# Varying an antibody Fv against a DUF2922 protein

The target is a DUF2922 domain-containing protein from Bacillaceae.

Target sequence: MTKRLELIFENEMGGNVTLTLDNPVYPANPVVISSAMDSIVAQNVFTSTGGEIKAKKAARIVDRTVEVIDI

Starting Fv, with VH and VL each numbered sequentially: VH: QVQLVQSGAEVKKPGSSVKVSCKASGYTFTNYIMNWVRQAPGQGLEYLGIIDPKYGITNYNEKFKGRVTITADKSTSTAYMELSSLRSEDTAVYYCARGPFYTRPSLDDGFVWGQGTMVTVSS VL: DVVMTQSPLSLPVTLGQPASISCRSSQSENSFLLFLFLYWFQQRPGQSPRRLIYQASKRYSGVPDRFSGSGSGTDFTLKISRVEAEDVGVYYCMQLLFSPPTFGQGTKLEIK

Structure prediction before any mutation:
């Protein structure tokens, strides 16, 4: 059961850019994550096909469960 | 004034359990993540686990999974850590540590540590 | 688990001289984010740990300006510009990005 942290940003063209990290600290601290995302935007070192990262948009924890069906 | 006051020192026999309390004051208990950390004599710091006291969501270091239980009582602003099946290697000072700030944007409002609880496991 | 390796483990320093403590992460994947979740703590003899630095380089309120942090990627440094007698203790780095959170082994600063 490995959790994934998704940091979702908006680029200059209004498209989404998602940075993904496996096995993050959980439960998530929204203040720390928000501050980290602000720092990423301020550094402005990431680009996408829709331009530079313009703003933070959302953060989420994704947790997937797989049940193997014996066929 | 932000304070974390832990329960007193305990001497335990191998195979028993210990439950350490951490009473918070001077802040809104549900606004911060609570961490539990230990330090064996002369050794470094090691995480046990973490609780979001607002929702009771916990996560434990896998090294201790099955032996550690972390809980929180919102009505008394108190967090608890229980370690079962004690061994001599579990002899350590156990700390609670609040932080970082959970629900208000403040980067300077980070970790605050309790005074520590010595747990000695000896036969 | 992500291993945080500190160097040196023992650091004798003459009063008034600078001190430098290194901390390196074993995890290189996504390490460009690590500085945002990198903390330093000080533990004086017989006391609980005390917060010093967050986000690799930012001092907590009440921490003297002789303490500074730096680094990026997997490599981080804590510096004390002029060591004072009250600085004696053990210094720990910690990462809070990858589960579980992990500390360095500690660096014991002593006055020689």
């Amino acid at each position: 059961m490995t959790k994934r942290l998704e940091l979702i940003f908006e680029n200059e063209m209004g498209g989404n850019v998602t940075l993904t990290l496996d096995n993050p600290v959980y439960p998530a601290n929204p203040v720390v994550i928000s501050s980290a995302m602000d720092s990423i935007v301020a550094q402005n070192v990431f680009t996408s096909t829709g331009g530079e990262i313009k703003a933070k948009k959302a953060a989420r924890i994704v947790d997937r469960t797989v049940e193997v069906i014996d066929i | 004034q932000v304070q974390l006051v832990q329960s007193g020192a305990e001497v335990k026999k191998p195979g028993s359990s210990v439950k350490v309390s951490c009473k918070a004051s001077g802040y809104t208990f549900t606004n911060y993540i609570m961490n539990w950390v230990r330090q064996a004599p002369g050794q470094g710091l090691e995480y046990l686990g973490i609780i979001d006291p607002k929702y009771g969501i916990t996560n434990y270091n896998e090294k201790f999974k099955g032996r550690v239980t972390i809980t929180a009582d919102k009505s008394t602003s108190t967090a608890y850590m229980e370690l079962s099946s004690l061994r001599s290697e579990d002899t350590a000072v156990y700390y609670c540590a609040r932080g970082p700030f959970y629900t208000r944007p403040s980067l300077d409002d980070g970790f605050v540590w309790g005074q520590g609880t010595m747990v000695t496991v000896s036969s | 688990d992500v291993v945080m390796t500190q160097s040196p483990l023992s650091l004798p320093v003459t009063l008034g001289q600078p001190a430098s403590i290194s901390c390196r992460s074993s995890q290189s994947e996504n390490s460009f984010l690590l500085f945002l979740f990198l903390y330093w703590f000080q533990q004086r003899p017989g006391q609980s740990p005390r917060r010093l630095i967050y986000q690799a380089s930012k001092r907590y309120s009440g921490v003297p300006d002789r303490f500074s942090g730096s680094g990026s990627g997997t490599d981080f440094t804590l510096k004390i510009s002029r060591v004072e007698a009250e600085d004696v203790g053990v210094y720990y780095c910690m990462q809070l990005l990858f589960s579980p959170p992990t500390f360095g082994q500690g660096t014991k600063l002593e006055i020689k």

Every structure and binding verdict here comes from computation, not measurement.

## The heavy-chain loops and CDR-L3

VH R104, in CDR-H3, only grazes target V31. Is R104K favourable or unfavourable for binding?

Prediction: Neither; it looks neutral. Lysine keeps the positive charge and the glancing contact, though VH I33 loses its packing against target P27. The starting sequence remains the working design.

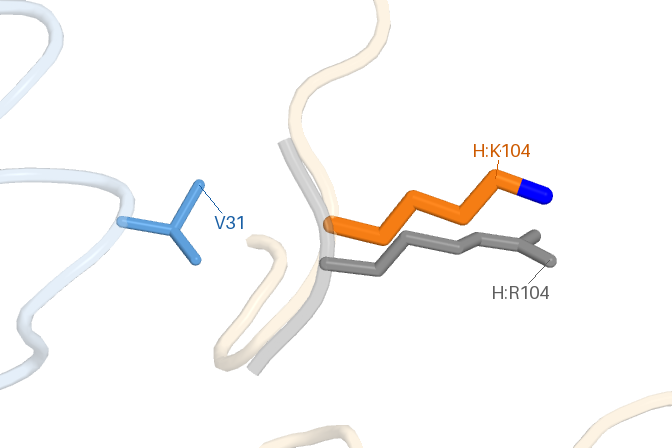
VH R104K beside target V31, with the old side chain gray, the new one orange and the target blue. Only one of the repeated predictions is pictured each time, with dashes for its possible hydrogen bonds; the text counts only contacts that most of the models share.

VL L96, in CDR-L3, rests against target V25. Does L96M hold the target more firmly than the working design does?

Prediction: No, just as firmly. Methionine also meets V25, so one flexible hydrophobic side chain apparently substitutes for another. Leucine stays.

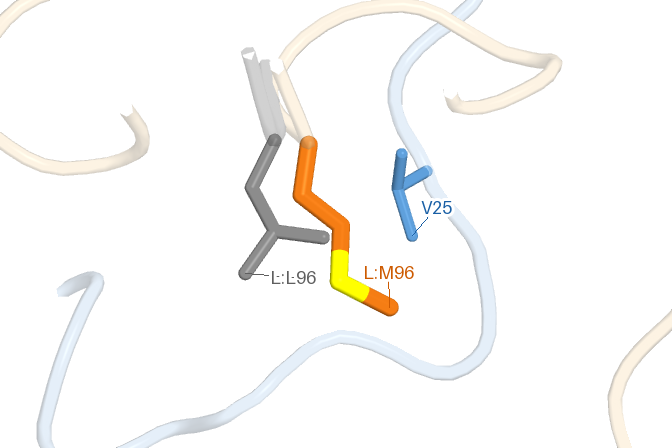
VL L96M beside target V25.

Back at the fringe near target V31, in which direction does VH R104V push binding?

Prediction: Nowhere; it stays put. Valine brushes V31 too, suggesting that arginine's length and charge add little here.

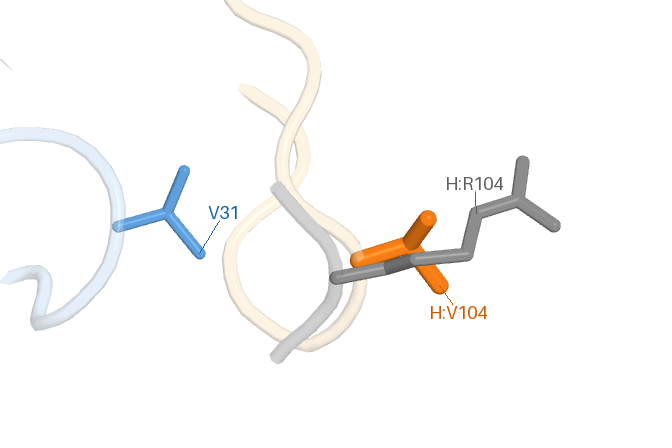
VH R104V beside target V31.

VH N59, in CDR-H2, lies against target Y26 and hydrogen-bonds to its backbone. Is N59I favourable or unfavourable?

Prediction: Strongly unfavourable. The mutant cannot be placed reliably on the target. Isoleucine's side chain forms no hydrogen bonds, so losing that anchor is a plausible cause.

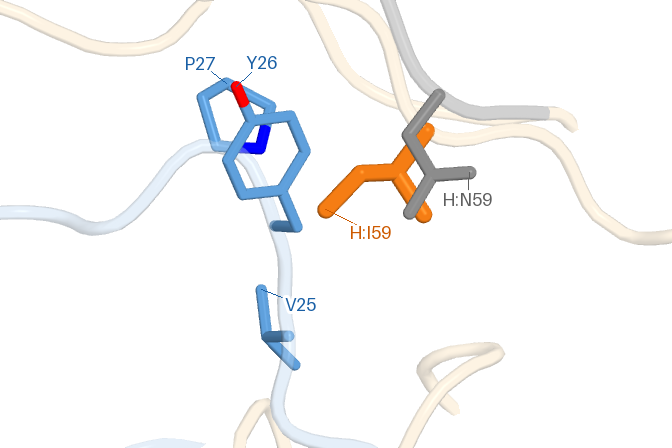
VH N59I overlaid on the earlier pose, with target V25, Y26 and P27.

VH R104E reverses the charge of the arginine skimming target V31. Is the target bound more firmly?

Prediction: No, about as firmly. Glutamate makes no lasting target contact, which fits a peripheral position. The working design is still unchanged.

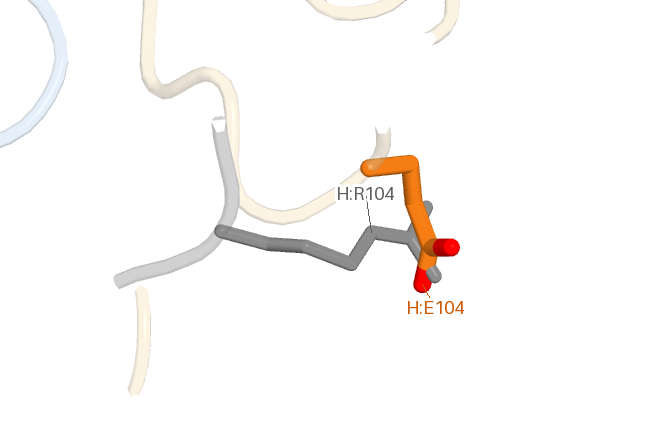
VH R104E, with the old binder overlaid on the new pose.

## The light chain around target Q43

VL F35, in CDR-L1, leans on target Q43, while VL L97 touches target L21 and shares a backbone hydrogen bond with target V25. Which way do F35L and L97G together push binding?

Prediction: Downward. No trustworthy pose emerges. Glycine removes a hydrophobic side chain and may loosen CDR-L3, but the effects of the two replacements cannot be separated.

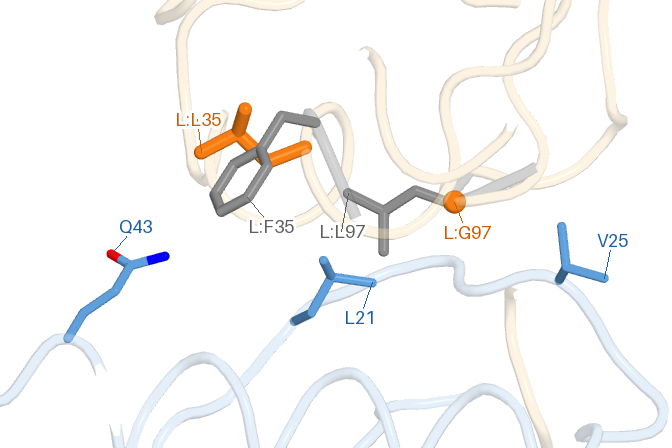
VL F35L and L97G overlaid on the earlier pose, with target L21, V25 and Q43.

VL F35R trades the ring against target Q43 for a long, charged side chain. Is that favourable or unfavourable?

Prediction: Favourable, and F35R joins the working design. Arginine hydrogen-bonds to Q43, whose amide probably suits a polar partner better than a ring. Elsewhere, VL N30 gains a hydrogen bond to the backbone of target T20, while VH N59 loses its packing against target Y26.

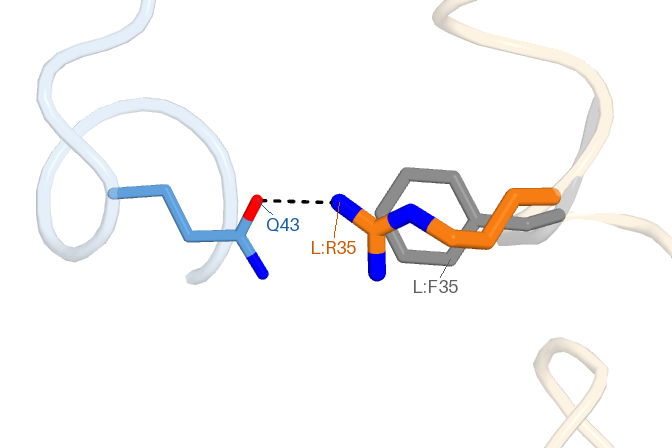
VL F35R beside target Q43.

## CDR-H3 near target V31

In the working design, VH Y102 makes only slight contact with target N29 and V31. Does Y102T leave the target more firmly bound?

Prediction: Yes, more firmly, and the replacement is carried forward. Threonine touches the same residues just as lightly, so the contacts do not explain the gain. Perhaps the loop settles more easily around a smaller residue.

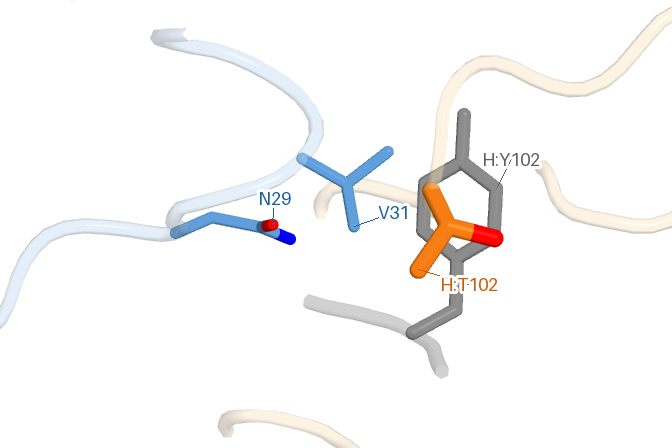
VH Y102T near target N29 and V31, with the old binder overlaid on the new pose.

VH R104 now has no consistent contact with the target. In which direction does R104K push binding in this background?

Prediction: Downward, so arginine stays. Lysine grazes target V31, and VL L36 gains packing against target I40. Neither change accounts for the drop.

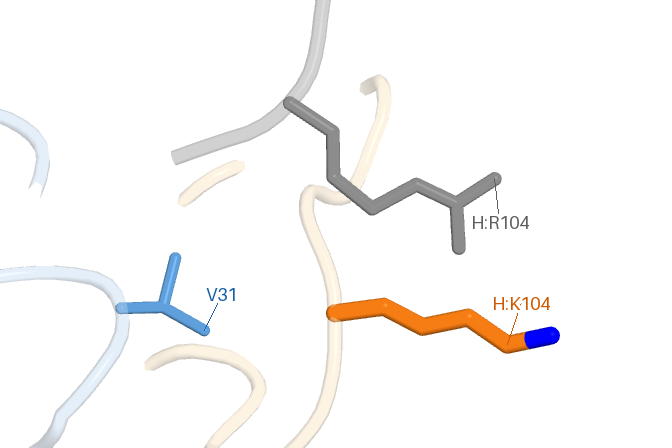
VH R104K near target V31, with the old binder overlaid on the new pose.

## Along the target's strand, loop and helix

VL N30, in CDR-L1, hydrogen-bonds to the backbone of target T20 and sits against target L21. Is N30G favourable or unfavourable?

Prediction: Unfavourable. Glycine loses the bond and scarcely reaches L21, and VH I33 no longer packs against target P27. Asparagine's amide probably helps secure the target's strand, and it is retained.

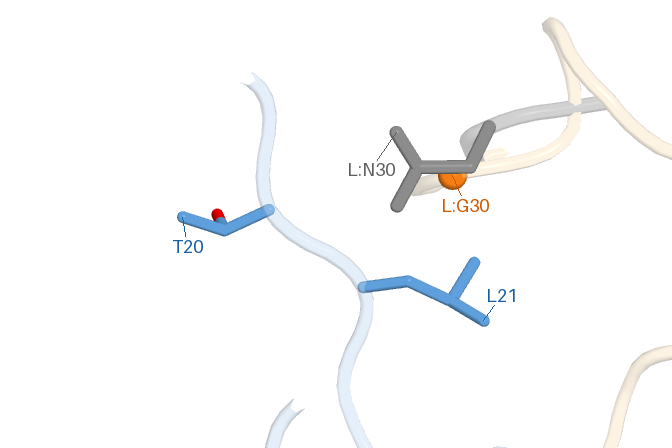
VL N30G beside target T20 and L21.

VH I50 contacts target P27, and VL L96 contacts target V25 in the same loop. Do VH I50F and VL L96D together give a firmer hold?

Prediction: No, a far weaker one. Phenylalanine spreads across target V25, Y26 and P27, but aspartate hardly meets V25. VH L107 and VL S99 gain packing, while VH I33, D52 and I57 lose some. A charge beside hydrophobic V25 may be costly, or the ring may crowd its neighbours; this mutant cannot tell us which.

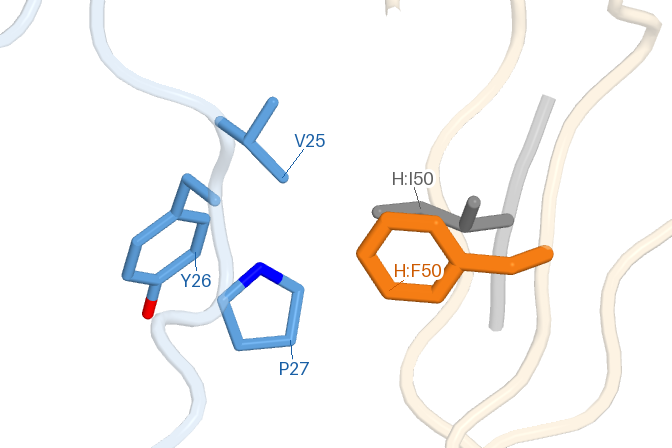
VH I50F beside target V25, Y26 and P27.

VL F37 covers V32, I33 and A36 on the target's helix, and VL L96 adjoins target V25. Where do F37V and L96I together take binding?

Prediction: Sharply downward. The modelled pose is too uncertain to assign contacts. Valine may be too short to span the helix surface, and isoleucine's branching may fit poorly, but neither replacement is tested alone. Neither is kept.

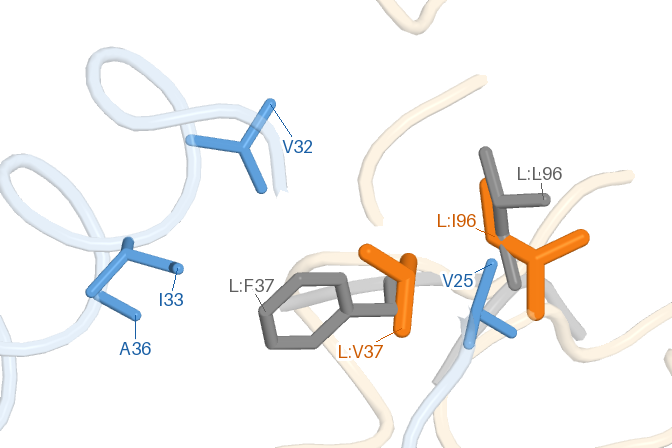
VL F37V and L96I with target V25, V32, I33 and A36.

## The heavy chain from target P27 to V31

VH I33, in CDR-H1, nestles against target P27 and N29. Is I33E favourable or unfavourable?

Prediction: Unfavourable. Glutamate only skims target P27, A28 and N29, and VH D52 loses its packing against P27. The mutant seems to give up hydrophobic contact without finding a partner for its new charge.

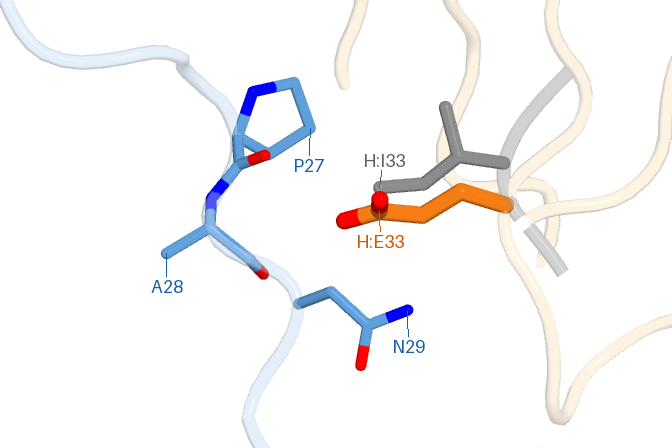
VH I33E beside target P27, A28 and N29.

VH I33 therefore still meets target P27 and N29, while the backbone of VH F101 hydrogen-bonds to N29. Do I33Q and F101E together bind the target more firmly?

Prediction: Yes, more firmly, and both enter the working design. Glutamine hydrogen-bonds to the backbone of target A28, while VH E101 just brushes target N29 and V31. VL L36 takes over from VL L33 against target I40, and VH D52 loses its packing against target P27. Unlike glutamate, glutamine can donate a side-chain hydrogen bond, which may help, but the credit belongs to the pair.

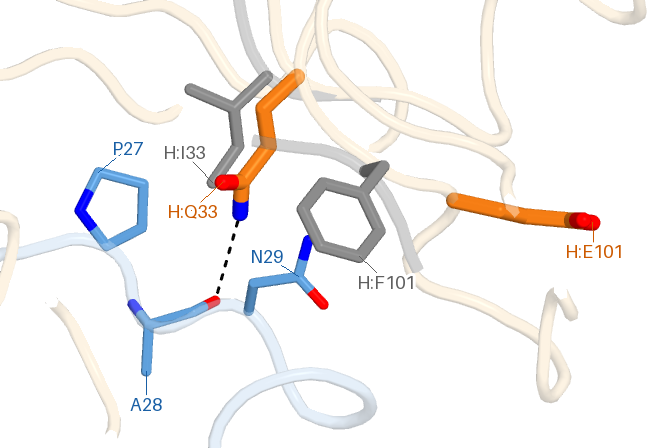
VH I33Q and F101E with target P27, A28 and N29.

VH R104 once again lies just within reach of target V31. Which way does R104K move binding now?

Prediction: Nowhere; it holds roughly level. Lysine makes the same faint contact, as expected of a similar residue at the rim, and is not adopted.

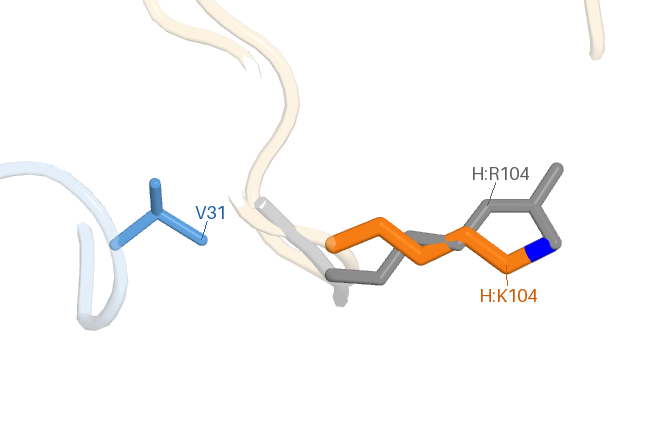
VH R104K beside target V31.

## The CDR-L3 backbone

VL L97 presses against target L21 and pairs backbone to backbone with target V25. Is L97P favourable or unfavourable?

Prediction: Strongly unfavourable. Proline keeps both interactions, so its own contacts do not explain the loss. VL L33 replaces VL N30 against target L21, and VL F37 loses its packing against target I33. Proline's constrained backbone may strain the loop and disturb its neighbours.

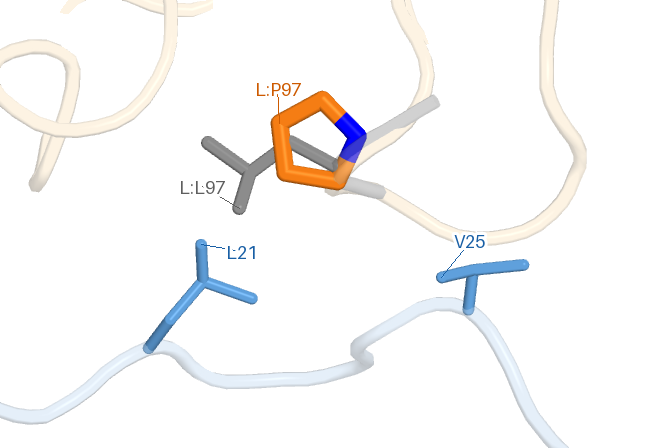
VL L97P beside target L21 and V25.

## The interface as a whole

The best design carries VH I33Q, F101E and Y102T with VL F35R. It is predicted to bind far better than the start, with moderate confidence in the modelled interface.

Final sequence: VH: QVQLVQSGAEVKKPGSSVKVSCKASGYTFTNYQMNWVRQAPGQGLEYLGIIDPKYGITNYNEKFKGRVTITADKSTSTAYMELSSLRSEDTAVYYCARGPETTRPSLDDGFVWGQGTMVTVSS VL: DVVMTQSPLSLPVTLGQPASISCRSSQSENSFLLRLFLYWFQQRPGQSPRRLIYQASKRYSGVPDRFSGSGSGTDFTLKISRVEAEDVGVYYCMQLLFSPPTFGQGTKLEIK

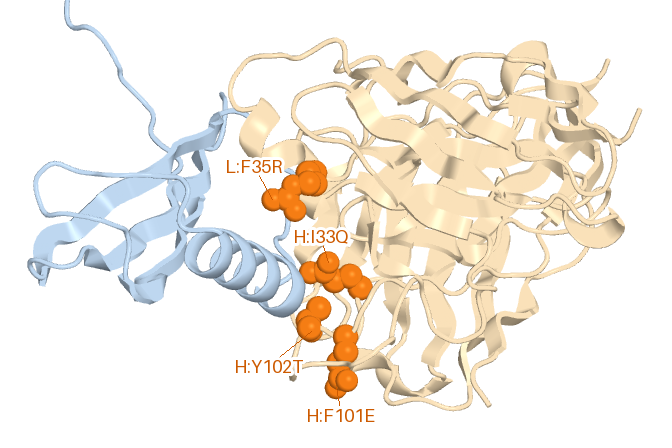
The final complex, with the target pale blue, the binder pale orange and side chains that differ from the start as orange spheres.

The predictions favour a hydrophobic light-chain surface: VL L97 and F98 against target L21, leucine or methionine at VL 96 against target V25, and VL L36 and F37 against the helix. VH I50 and I57 add contact with target P27.

Around that surface, they favour hydrogen-bonding side chains: VL R35 for target Q43, VH N59 for the backbone of target Y26, and VH Q33, introduced alongside E101, for the backbone of target A28. Asparagine is preferred to glycine at VL 30, and threonine to tyrosine at VH 102. No replacement tried at VH 104 helps.

They argue against isoleucine at VH 59, glutamate at VH 33 and proline at VL 97. Less certainly, because the evidence comes from paired replacements, they also discourage shrinking VL 37 or 97, enlarging VH 50, or placing a negative charge at VL 96.